# Fitting a minibinder to a phage integrase SAM-like domain

How does a small protein settle onto a surface where positive charges sit beside oily patches? Arginine and lysine need water or a polar partner, while nonpolar side chains favor being covered, and a binder has to accommodate both. That is the problem posed by our target, a phage integrase SAM-like domain-containing protein from Chromohalobacter beijerinckii.

Target sequence: MYDVSFLELVSRYAADKHLRPKSVSTYTAVVRLFRRYLGHEAYPSMVTRPMVIEWRTSIIRTPARPDGITEASWNNYVRHLKALYNFGIKHQLIACSHNPFLEVSVKQPKAPKKSLQPLQR

Starting binder, 82 residues: RTDEELFDAVFVLKMDMVAFYQEKTGSDDEETFDEGMDLADEALKIFGEKHGVDLDDLEQKDALFDKYSKEEILAYFKELIA

Modelled complex:
């Protein structure tokens, strides 16, 4: 059982799902942000749920960190990384059997009003 | 700052824009996320044009995002799609 790199995982996932270039760029950027937090040549199987929660704590907006990311933005990061891990585990590209991004999202209240229209110049 | 640092800073801002778009539409599905990313890119293009900045020129782009904070640009986006 082998552990591919995060970037190879994105490449394999993109090929399997026939992702359009913008989507590949998004997965790549999320992976790059996570790897920057990890601070070294980290591989997917070495990541634990406590490490993911520690990352969340370090970047999410709080009164002490007003320029942090929103909870909704965190949930989008989680969605991308969770998908990569599920794929990697399913296809035996990751040397672990658990996904560290399960149940780390932050619940958001929803306001289902629609007011969007094409952007005006 | 490095080109990579600039791209990452802009990406973080775009993700906050998408999060606001998801809130406005009441949806977090993949189609809504992709629409939000497209709108964020278009909004940044319009913002650059408003300020006479060519976003394909990394030096001009860096100066624009140094002059205006993430919060200011996000507020512009929120007003644009309100």
């Amino acid at each position: 059982m082998y552990d591919v790199s995060f970037l190879e995982l994105v490449s394999r996932y993109a090929a399997d799902k026939h992702l359009r270039p913008k989507s590949v760029s998004t997965y790549t950027a999320v992976v790059r942000l996570f790897r920057r937090y990890l601070g070294h040549e980290a591989y997917p199987s070495m990541v634990t749920r406590p490490m993911v929660i520690e990352w969340r704590t370090s970047i999410i907006r709080t009164p002490a960190r007003p320029d942090g990311i929103t909870e909704a933005s965190w949930n989008n990061y989680v969605r991308h990384l969770k998908a990569l891990y599920n794929f990697g585990i399913k296809h035996q590209l990751i040397a672990c059997s658990h996904n560290p991004f399960l149940e780390v999202s932050v619940k958001q209240p929803k306001a289902p009003k629609k007011s969007l229209q094409p952007l005006q110049r | 700052r490095t080109d990579e640092e600039l791209f990452d800073a802009v990406f973080v801002l775009k993700m906050d824009m998408v999060a606001f778009y998801q809130e406005k539409t009441g949806s977090d599905d993949e189609e809504t996320f992709d629409e939000g990313m497209d709108l964020a890119d278009e909004a940044l293009k319009i913002f650059g044009e408003k300020h006479g900045v060519d976003l394909d020129d990394l030096e001009q782009k860096d100066a624009l995002f140094d002059k205006y904070s993430k919060e200011e640009i996000l507020a512009y986006f929120k007003e644009l799609i309100a």

Every structure and binding outcome here comes from computation, with nothing measured by experiment.

In the starting model, the binder's helix 1 lies across the target's helices. Binder E4 and D8 form salt bridges with target R32, and D8 also with R36. Binder F11, V12, M15 and A19 follow a track from target A29 and L33 past Y77 to A72. From helix 2, binder F33 rests against target T26, N76, R79 and H80, while binder D34, D38 and D41 meet the charges of target R20 and K22.

Each candidate is made from the current lead, the best design so far, and compared with it. Mutations always refer to the binder.

## Helix 1 and the flanks of helix 2

Which is predicted to bind more tightly, the E42->T + L80->A candidate or the current lead? The current lead. Neither position, in helix 2 and helix 4 respectively, holds a steady target contact before or after. Elsewhere, binder K70 moves away from the like charge of target R61, which hardly explains a decline. Threonine is less suited to helices and alanine fills less space than leucine, so the cost may lie within the binder.

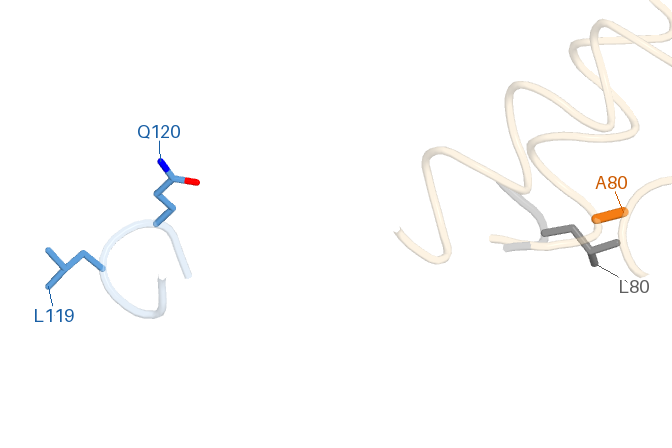
Close-up of L80->A with target L119 and Q120, showing the old side chain in gray, the new one in orange and target residues in blue. Each close-up shows one of several predicted models, with close polar atoms joined by dashes; the text counts only contacts that most of the models share.

Does A19->R + E49->L leave predicted binding unchanged? No, it falls sharply. Binder A19, in helix 1, packs against target A72, whereas E49 in helix 2 has no steady partner. The candidate cannot be placed on the target with confidence, so its contacts are unknown. A long, charged arginine may not fit where a methyl group sat, though the second mutation could contribute.

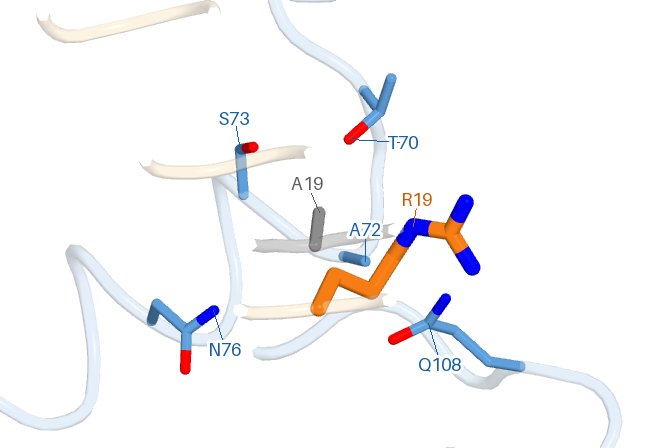
Close-up of A19->R with target T70, A72, S73, N76 and Q108.

True or false: M37->L + E42->L strengthens predicted binding. False; it is essentially unchanged. In helix 2, binder M37 only grazes target K22 and T26, and leucine packs against K22, whose side chain offers a nonpolar stem. Position 42 stays out of contact. Binder F11 gains target Y77 while binder M15 loses target N76, suggesting that the packing is merely redistributed. The lead stays.

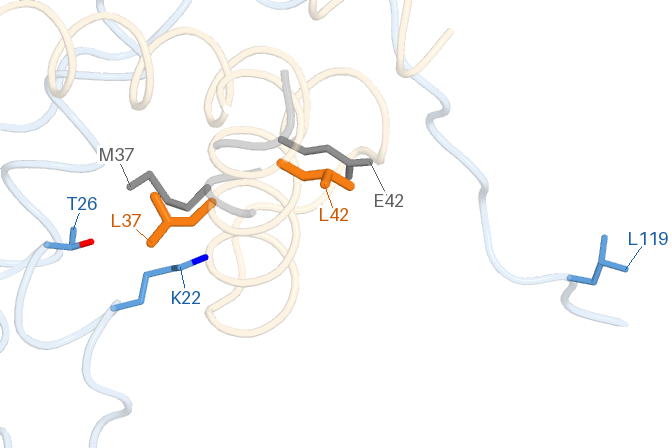
Close-up of M37->L + E42->L with target K22, T26 and L119.

Will S27->D let the binder engage the target more strongly in the model? No, about as strongly. Neither serine nor aspartate at this binder loop position makes a lasting contact. A negative charge might seem useful against a basic site, but here it finds no partner.

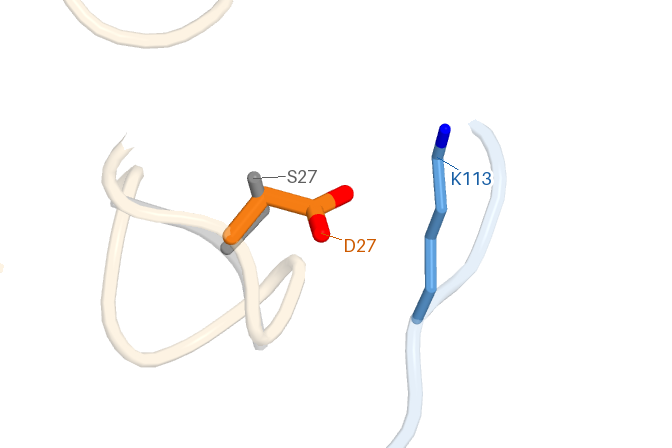
Close-up of S27->D with target K113.

Is the E4->G + A19->R candidate expected to retain, exceed or fall short of the current lead's binding? It falls far short. Glycine removes the side chain with which binder E4 packs on and pairs with target R32, and it can loosen the start of helix 1. Arginine again replaces the alanine against target A72. No reliable arrangement of the complex emerges. A19->R is common to two such results, which makes it a suspect without isolating it.

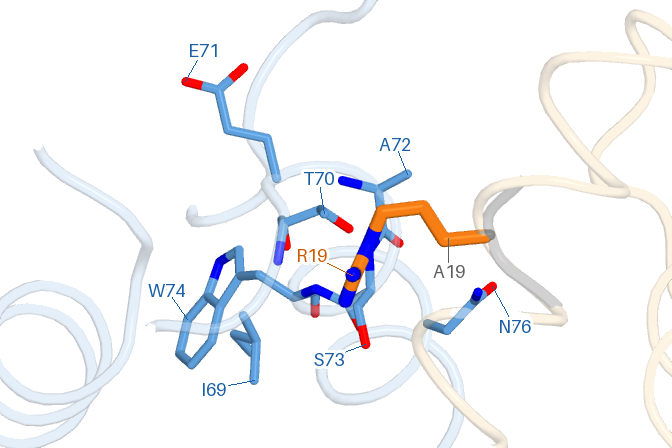
Close-up of A19->R, with the candidate laid onto the earlier design's pose, among target I69, T70, E71, A72, S73, W74 and N76.

Can the L39->I candidate out-bind the current lead in the prediction? Yes, it can. Binder L39, in helix 2, has no steady contact, but isoleucine packs against L119 near the end of the target chain. Binder K24 also gains packing on target L116, and binder D16 a hydrogen bond to the backbone of target T70. The two side chains are equal in size and similarly oily, so the benefit probably comes from shape. The candidate with I39 becomes the current lead.

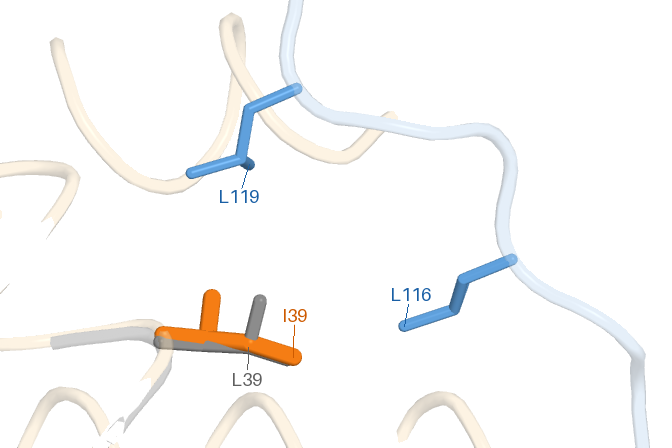
Close-up of L39->I with target L116 and L119.

## The target's D67 loop and the face around A29

Compare the E42->A + K70->Q candidate with the current lead: which has the stronger modelled binding? The current lead does. In this lead, binder E42 packs on target L119, and binder K70 in helix 4 packs on target D67 and hydrogen-bonds to the backbone of D67 and G68. Neither replacement keeps these contacts. Binder M15 gains a backbone hydrogen bond to target S73, but binder A19 loses S73, and binder Y21 and K24 lose target L116. The scattered losses may add up, and neither mutation can be blamed alone.

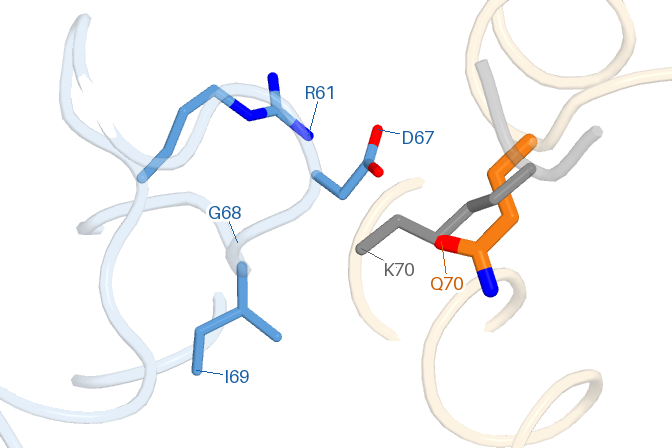
Close-up of K70->Q with target R61, D67, G68 and I69.

Does F11->T + D66->K leave modelled binding where it was? No, it goes up. The ring of binder F11 spans target T26, A29, V30 and L33, while threonine keeps only A29. Position 66, in helix 3, is out of contact in both designs.

The gains appear elsewhere. Binder F7 now packs on target S25 and A29, and binder D28 forms a salt bridge with target K110, although binder D8 loses target L33. A smaller residue at 11 may let helix 1 settle with F7 against the target, but D66->K could share the credit. Both mutations pass into the current lead.

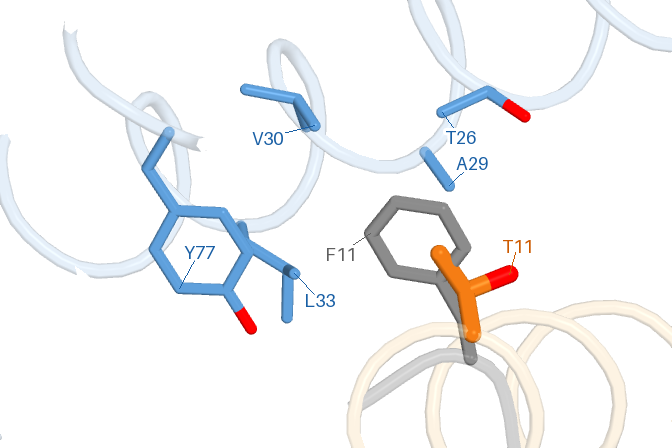
Close-up of F11->T with target T26, A29, V30, L33 and Y77.

True or false: K70->D is predicted to strengthen binding. False; it stays about level. Binder K70 donates a hydrogen bond to the backbone of target D67 but sits near the positive target R61. Aspartate has neither interaction, and binder M15 also loses target N76. Relief from repulsion may offset the lost bond, or both may matter little. The lead keeps its lysine.

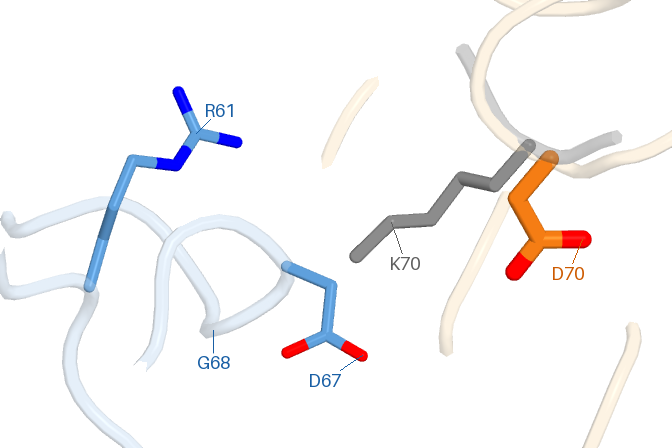
Close-up of K70->D with target R61, D67 and G68.

## The binder's outer surface and the edges of the site

Will D56->E give stronger predicted engagement of the target? No, about the same. This binder loop residue makes no steady contact in either form. The mutation keeps the charge and adds one methylene group, so the target presumably sees little difference.

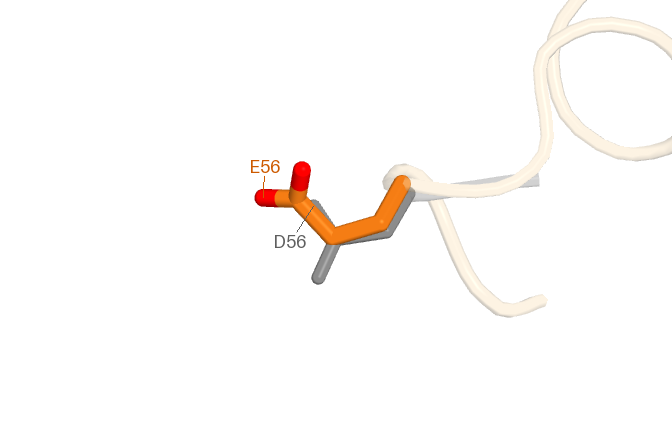
Close-up of D56->E, with no target residue near enough to be drawn.

Determine whether the D8->T + E23->M candidate retains, exceeds or falls short of the current lead's predicted binding. It falls short. Both mutations lie in helix 1. Binder D8 forms salt bridges with target R32 and R36, whereas the neutral threonine only packs on target L33. Binder E23 has no steady partner, and methionine just brushes target A111. Binder F7 also loses target S25. Giving up the charge pairs is a plausible cause, although E23->M may have a cost of its own.

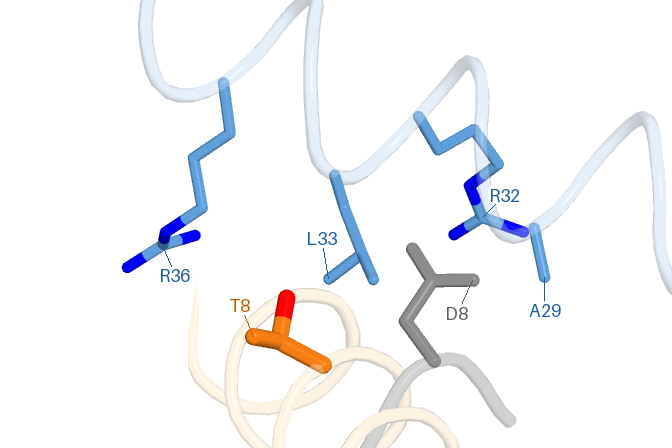
Close-up of D8->T with target A29, R32, L33 and R36.

Can K67->S + I81->A beat the current lead's computed binding? No, it falls well behind. Binder position 67, in helix 3, is out of contact throughout, and I81 in helix 4 has only a glancing touch on target L119, which alanine lacks. Binder L80 loses L119 too, and binder D28 loses its salt bridge with target K110. These peripheral changes do not clearly account for so large a drop; the smaller side chains may support the binder's fold less well.

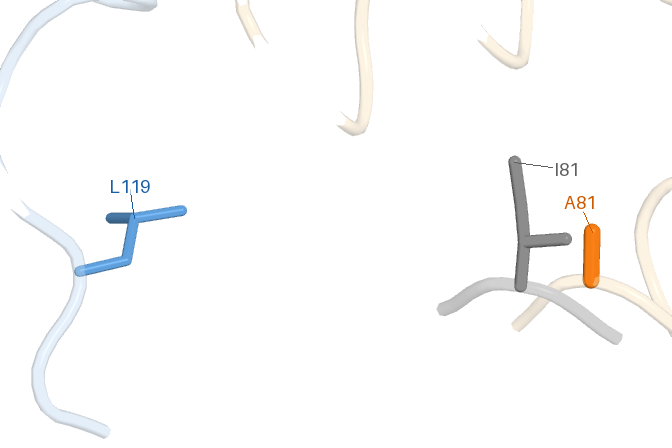
Close-up of I81->A with target L119.

Which does the model favor for tighter binding, the D16->L + I46->L candidate or the current lead? The candidate. In helix 1, binder D16 hydrogen-bonds to target S73, while leucine packs on I69 and T70 in the neighboring target loop. In helix 2, binder I46 packs on target L119 and R121, and leucine gives up both. The salt bridge from binder D28 to target K110 disappears, as does the close approach of binder K70 to target R61.

Covering a nonpolar patch with leucine, which also suits a helix better than aspartate, is a likely source of the gain, but the mutations are not tested separately. Both are carried into the current lead.

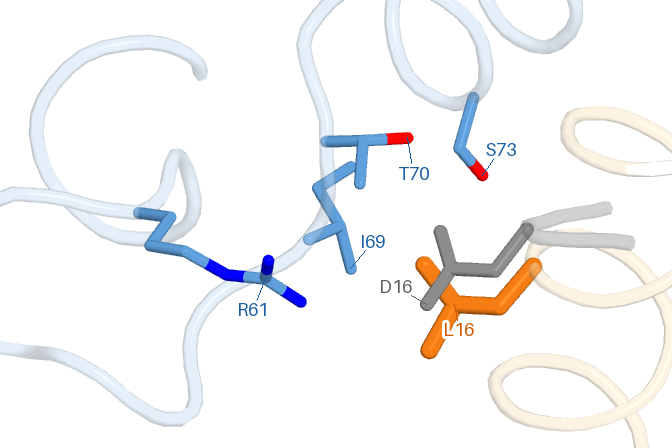
Close-up of D16->L with target R61, I69, T70 and S73.

## Along the binder's helices

Does D8->Y + A19->Y leave expected binding unchanged? No, it drops steeply. One tyrosine replaces the binder acid that pairs with target R32 and R36 and packs on L33. The other replaces the alanine tucked against target A72 and S73. The model finds no trustworthy pose. Lost charge pairing and crowding are both plausible, and crowding would also fit the candidates with arginine at 19.

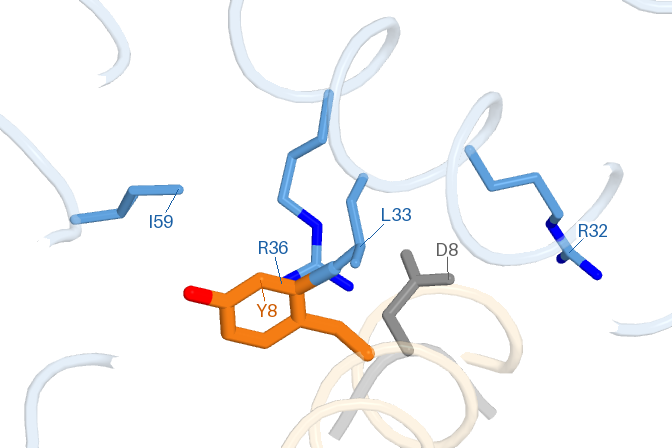
Close-up of D8->Y with target R32, L33, R36 and I59.

True or false: E42->K + K70->D improves computed binding. False; it becomes much weaker. Binder position 42 has no steady contact with either charge, position 70 loses its hydrogen bond to the backbone of target D67, and the binder shifts on the target. K70->D alone is neutral in an earlier lead, which points toward E42->K or the combination. A lysine beside binder D41 might disturb the acidic patch facing target K22, though the contacts do not establish this.

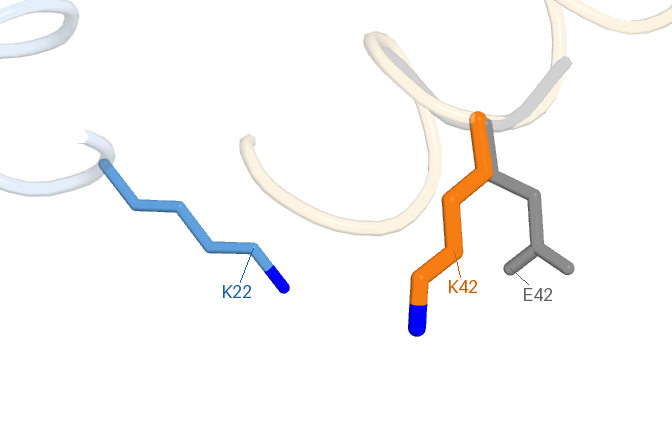
Close-up of E42->K with target K22, with the old binder laid onto the new pose.

Will E23->M + K70->D let the binder hold the target more strongly in the prediction? No, far less strongly. Binder E23 has no steady contact to lose, and binder K70 has its hydrogen bond to the target D67 backbone. The candidate's placement is too uncertain to read new contacts. E23->M has now appeared in two declining pairs, so making this position oily may be costly, but the old contacts do not explain the size of the fall.

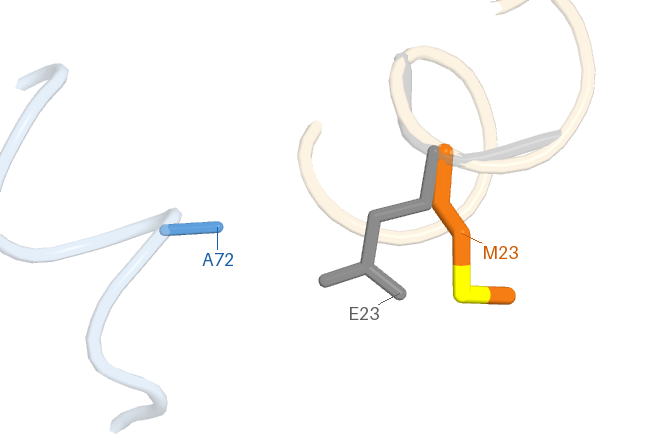
Close-up of E23->M with target A72, with the candidate laid onto the earlier design's pose.

Does the E5->M candidate retain, exceed or fall short of the current lead's modelled binding? It retains it. Glutamate and methionine at this helix 1 position both only skim target R36. Although it lies near an arginine, binder E5 forms no steady salt bridge, which probably explains why its charge is dispensable. The lead is unchanged.

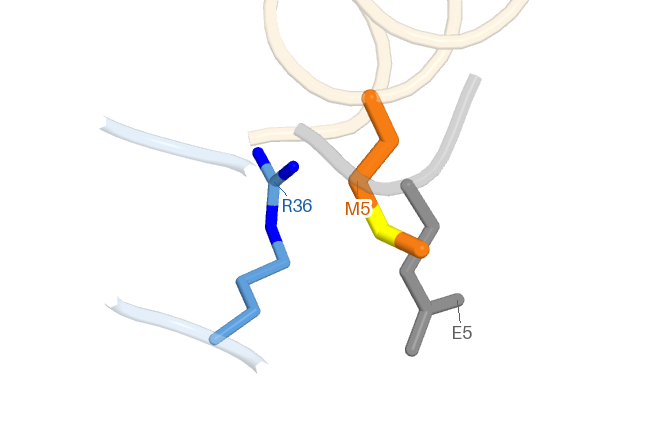
Close-up of E5->M with target R36.

Is the M15->F candidate predicted to out-bind the current lead? No, it ties. Binder M15, midway along helix 1, packs on target N76 and Y77. Phenylalanine keeps these and reaches target T26, V30 and H80 as well. The hollow appears to have room for a ring, yet the wider contact brings no clear advantage, and methionine stays.

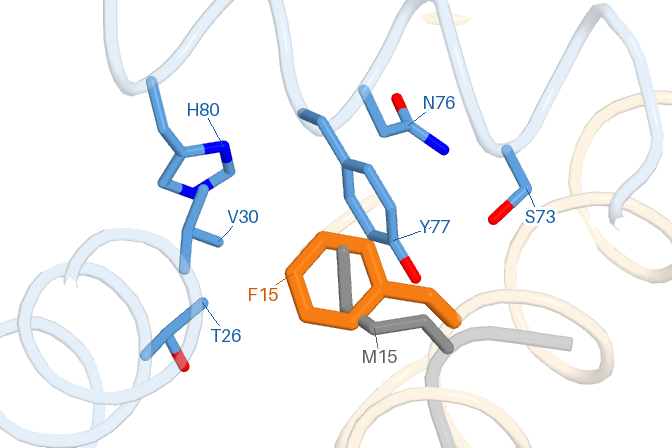
Close-up of M15->F with target T26, V30, S73, N76, Y77 and H80.

Compare the F7->L candidate with the current lead: which is expected to bind more tightly? The current lead, by a wide margin. Binder F7, in helix 1, packs on target A29 and R32, while leucine holds no steady contact. Binder T11 picks up target T26, but binder D8 loses its salt bridge with target R36 and binder L16 loses target T70. This single mutation shows that being nonpolar is not enough here. The ring's reach and flat face probably help seat the whole helix.

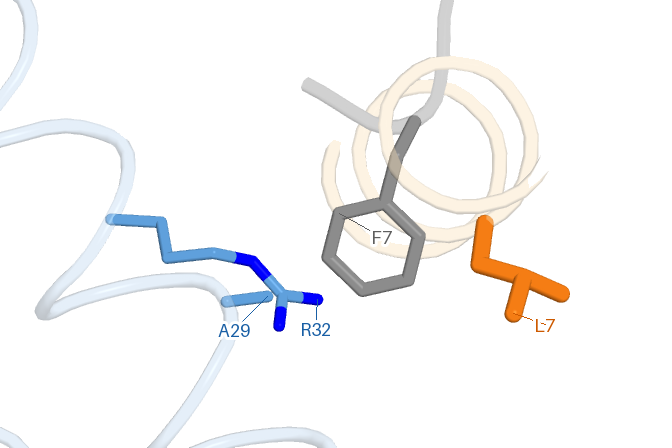
Close-up of F7->L with target A29 and R32.

## What this target wants from a binder

The best design overall carries F11->T + D16->L + L39->I + I46->L + D66->K. It is predicted to bind far better than the starting design, with a confidently modelled interface.

Final binder sequence: RTDEELFDAVTVLKMLMVAFYQEKTGSDDEETFDEGMDIADEALKLFGEKHGVDLDDLEQKDALFKKYSKEEILAYFKELIA

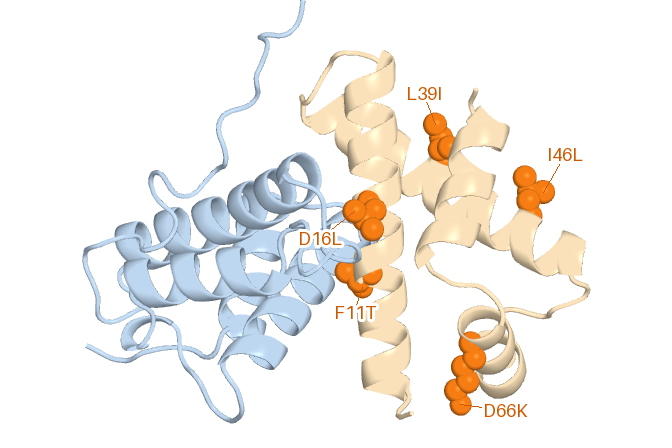
The whole final complex, with the target in pale blue, the binder in pale orange and the side chains that differ from the start as orange spheres.

The predictions favor a helix 1 whose side chains vary in size to follow the target's surface. The clearest preference is for the aromatic ring of binder F7 against target A29 and R32. Next to it, the best design has acidic D8 pairing with target R32 and R36, and small T11 and V12 against target L33. Binder position 15 accepts methionine or phenylalanine over target N76 and Y77. Nonpolar L16 covers target I69 and T70, and small A19 fits against target A72 and S73. The preferences at 8, 11, 16 and 19 are inferred from paired mutations and are less certain.

Several other contacts persist without being tested by mutation. Binder Q22 hydrogen-bonds to target N76, and binder F33 packs on target T26, N76 and H80. Binder D38 pairs with target R20 and K22, and binder D41 with K22. Isoleucine is favored over leucine at binder position 39, although its contact with target L119 is not part of the final interface.

The predictions argue against shrinking binder F7, putting bulk at 19 or removing the acid at 8. They also suggest caution with methionine at 23, lysine at 42 and trimmed side chains in helices 3 and 4, even where these make little direct contact. Charge appears most useful where it meets a specific partner, and extra contacts do not by themselves raise predicted affinity.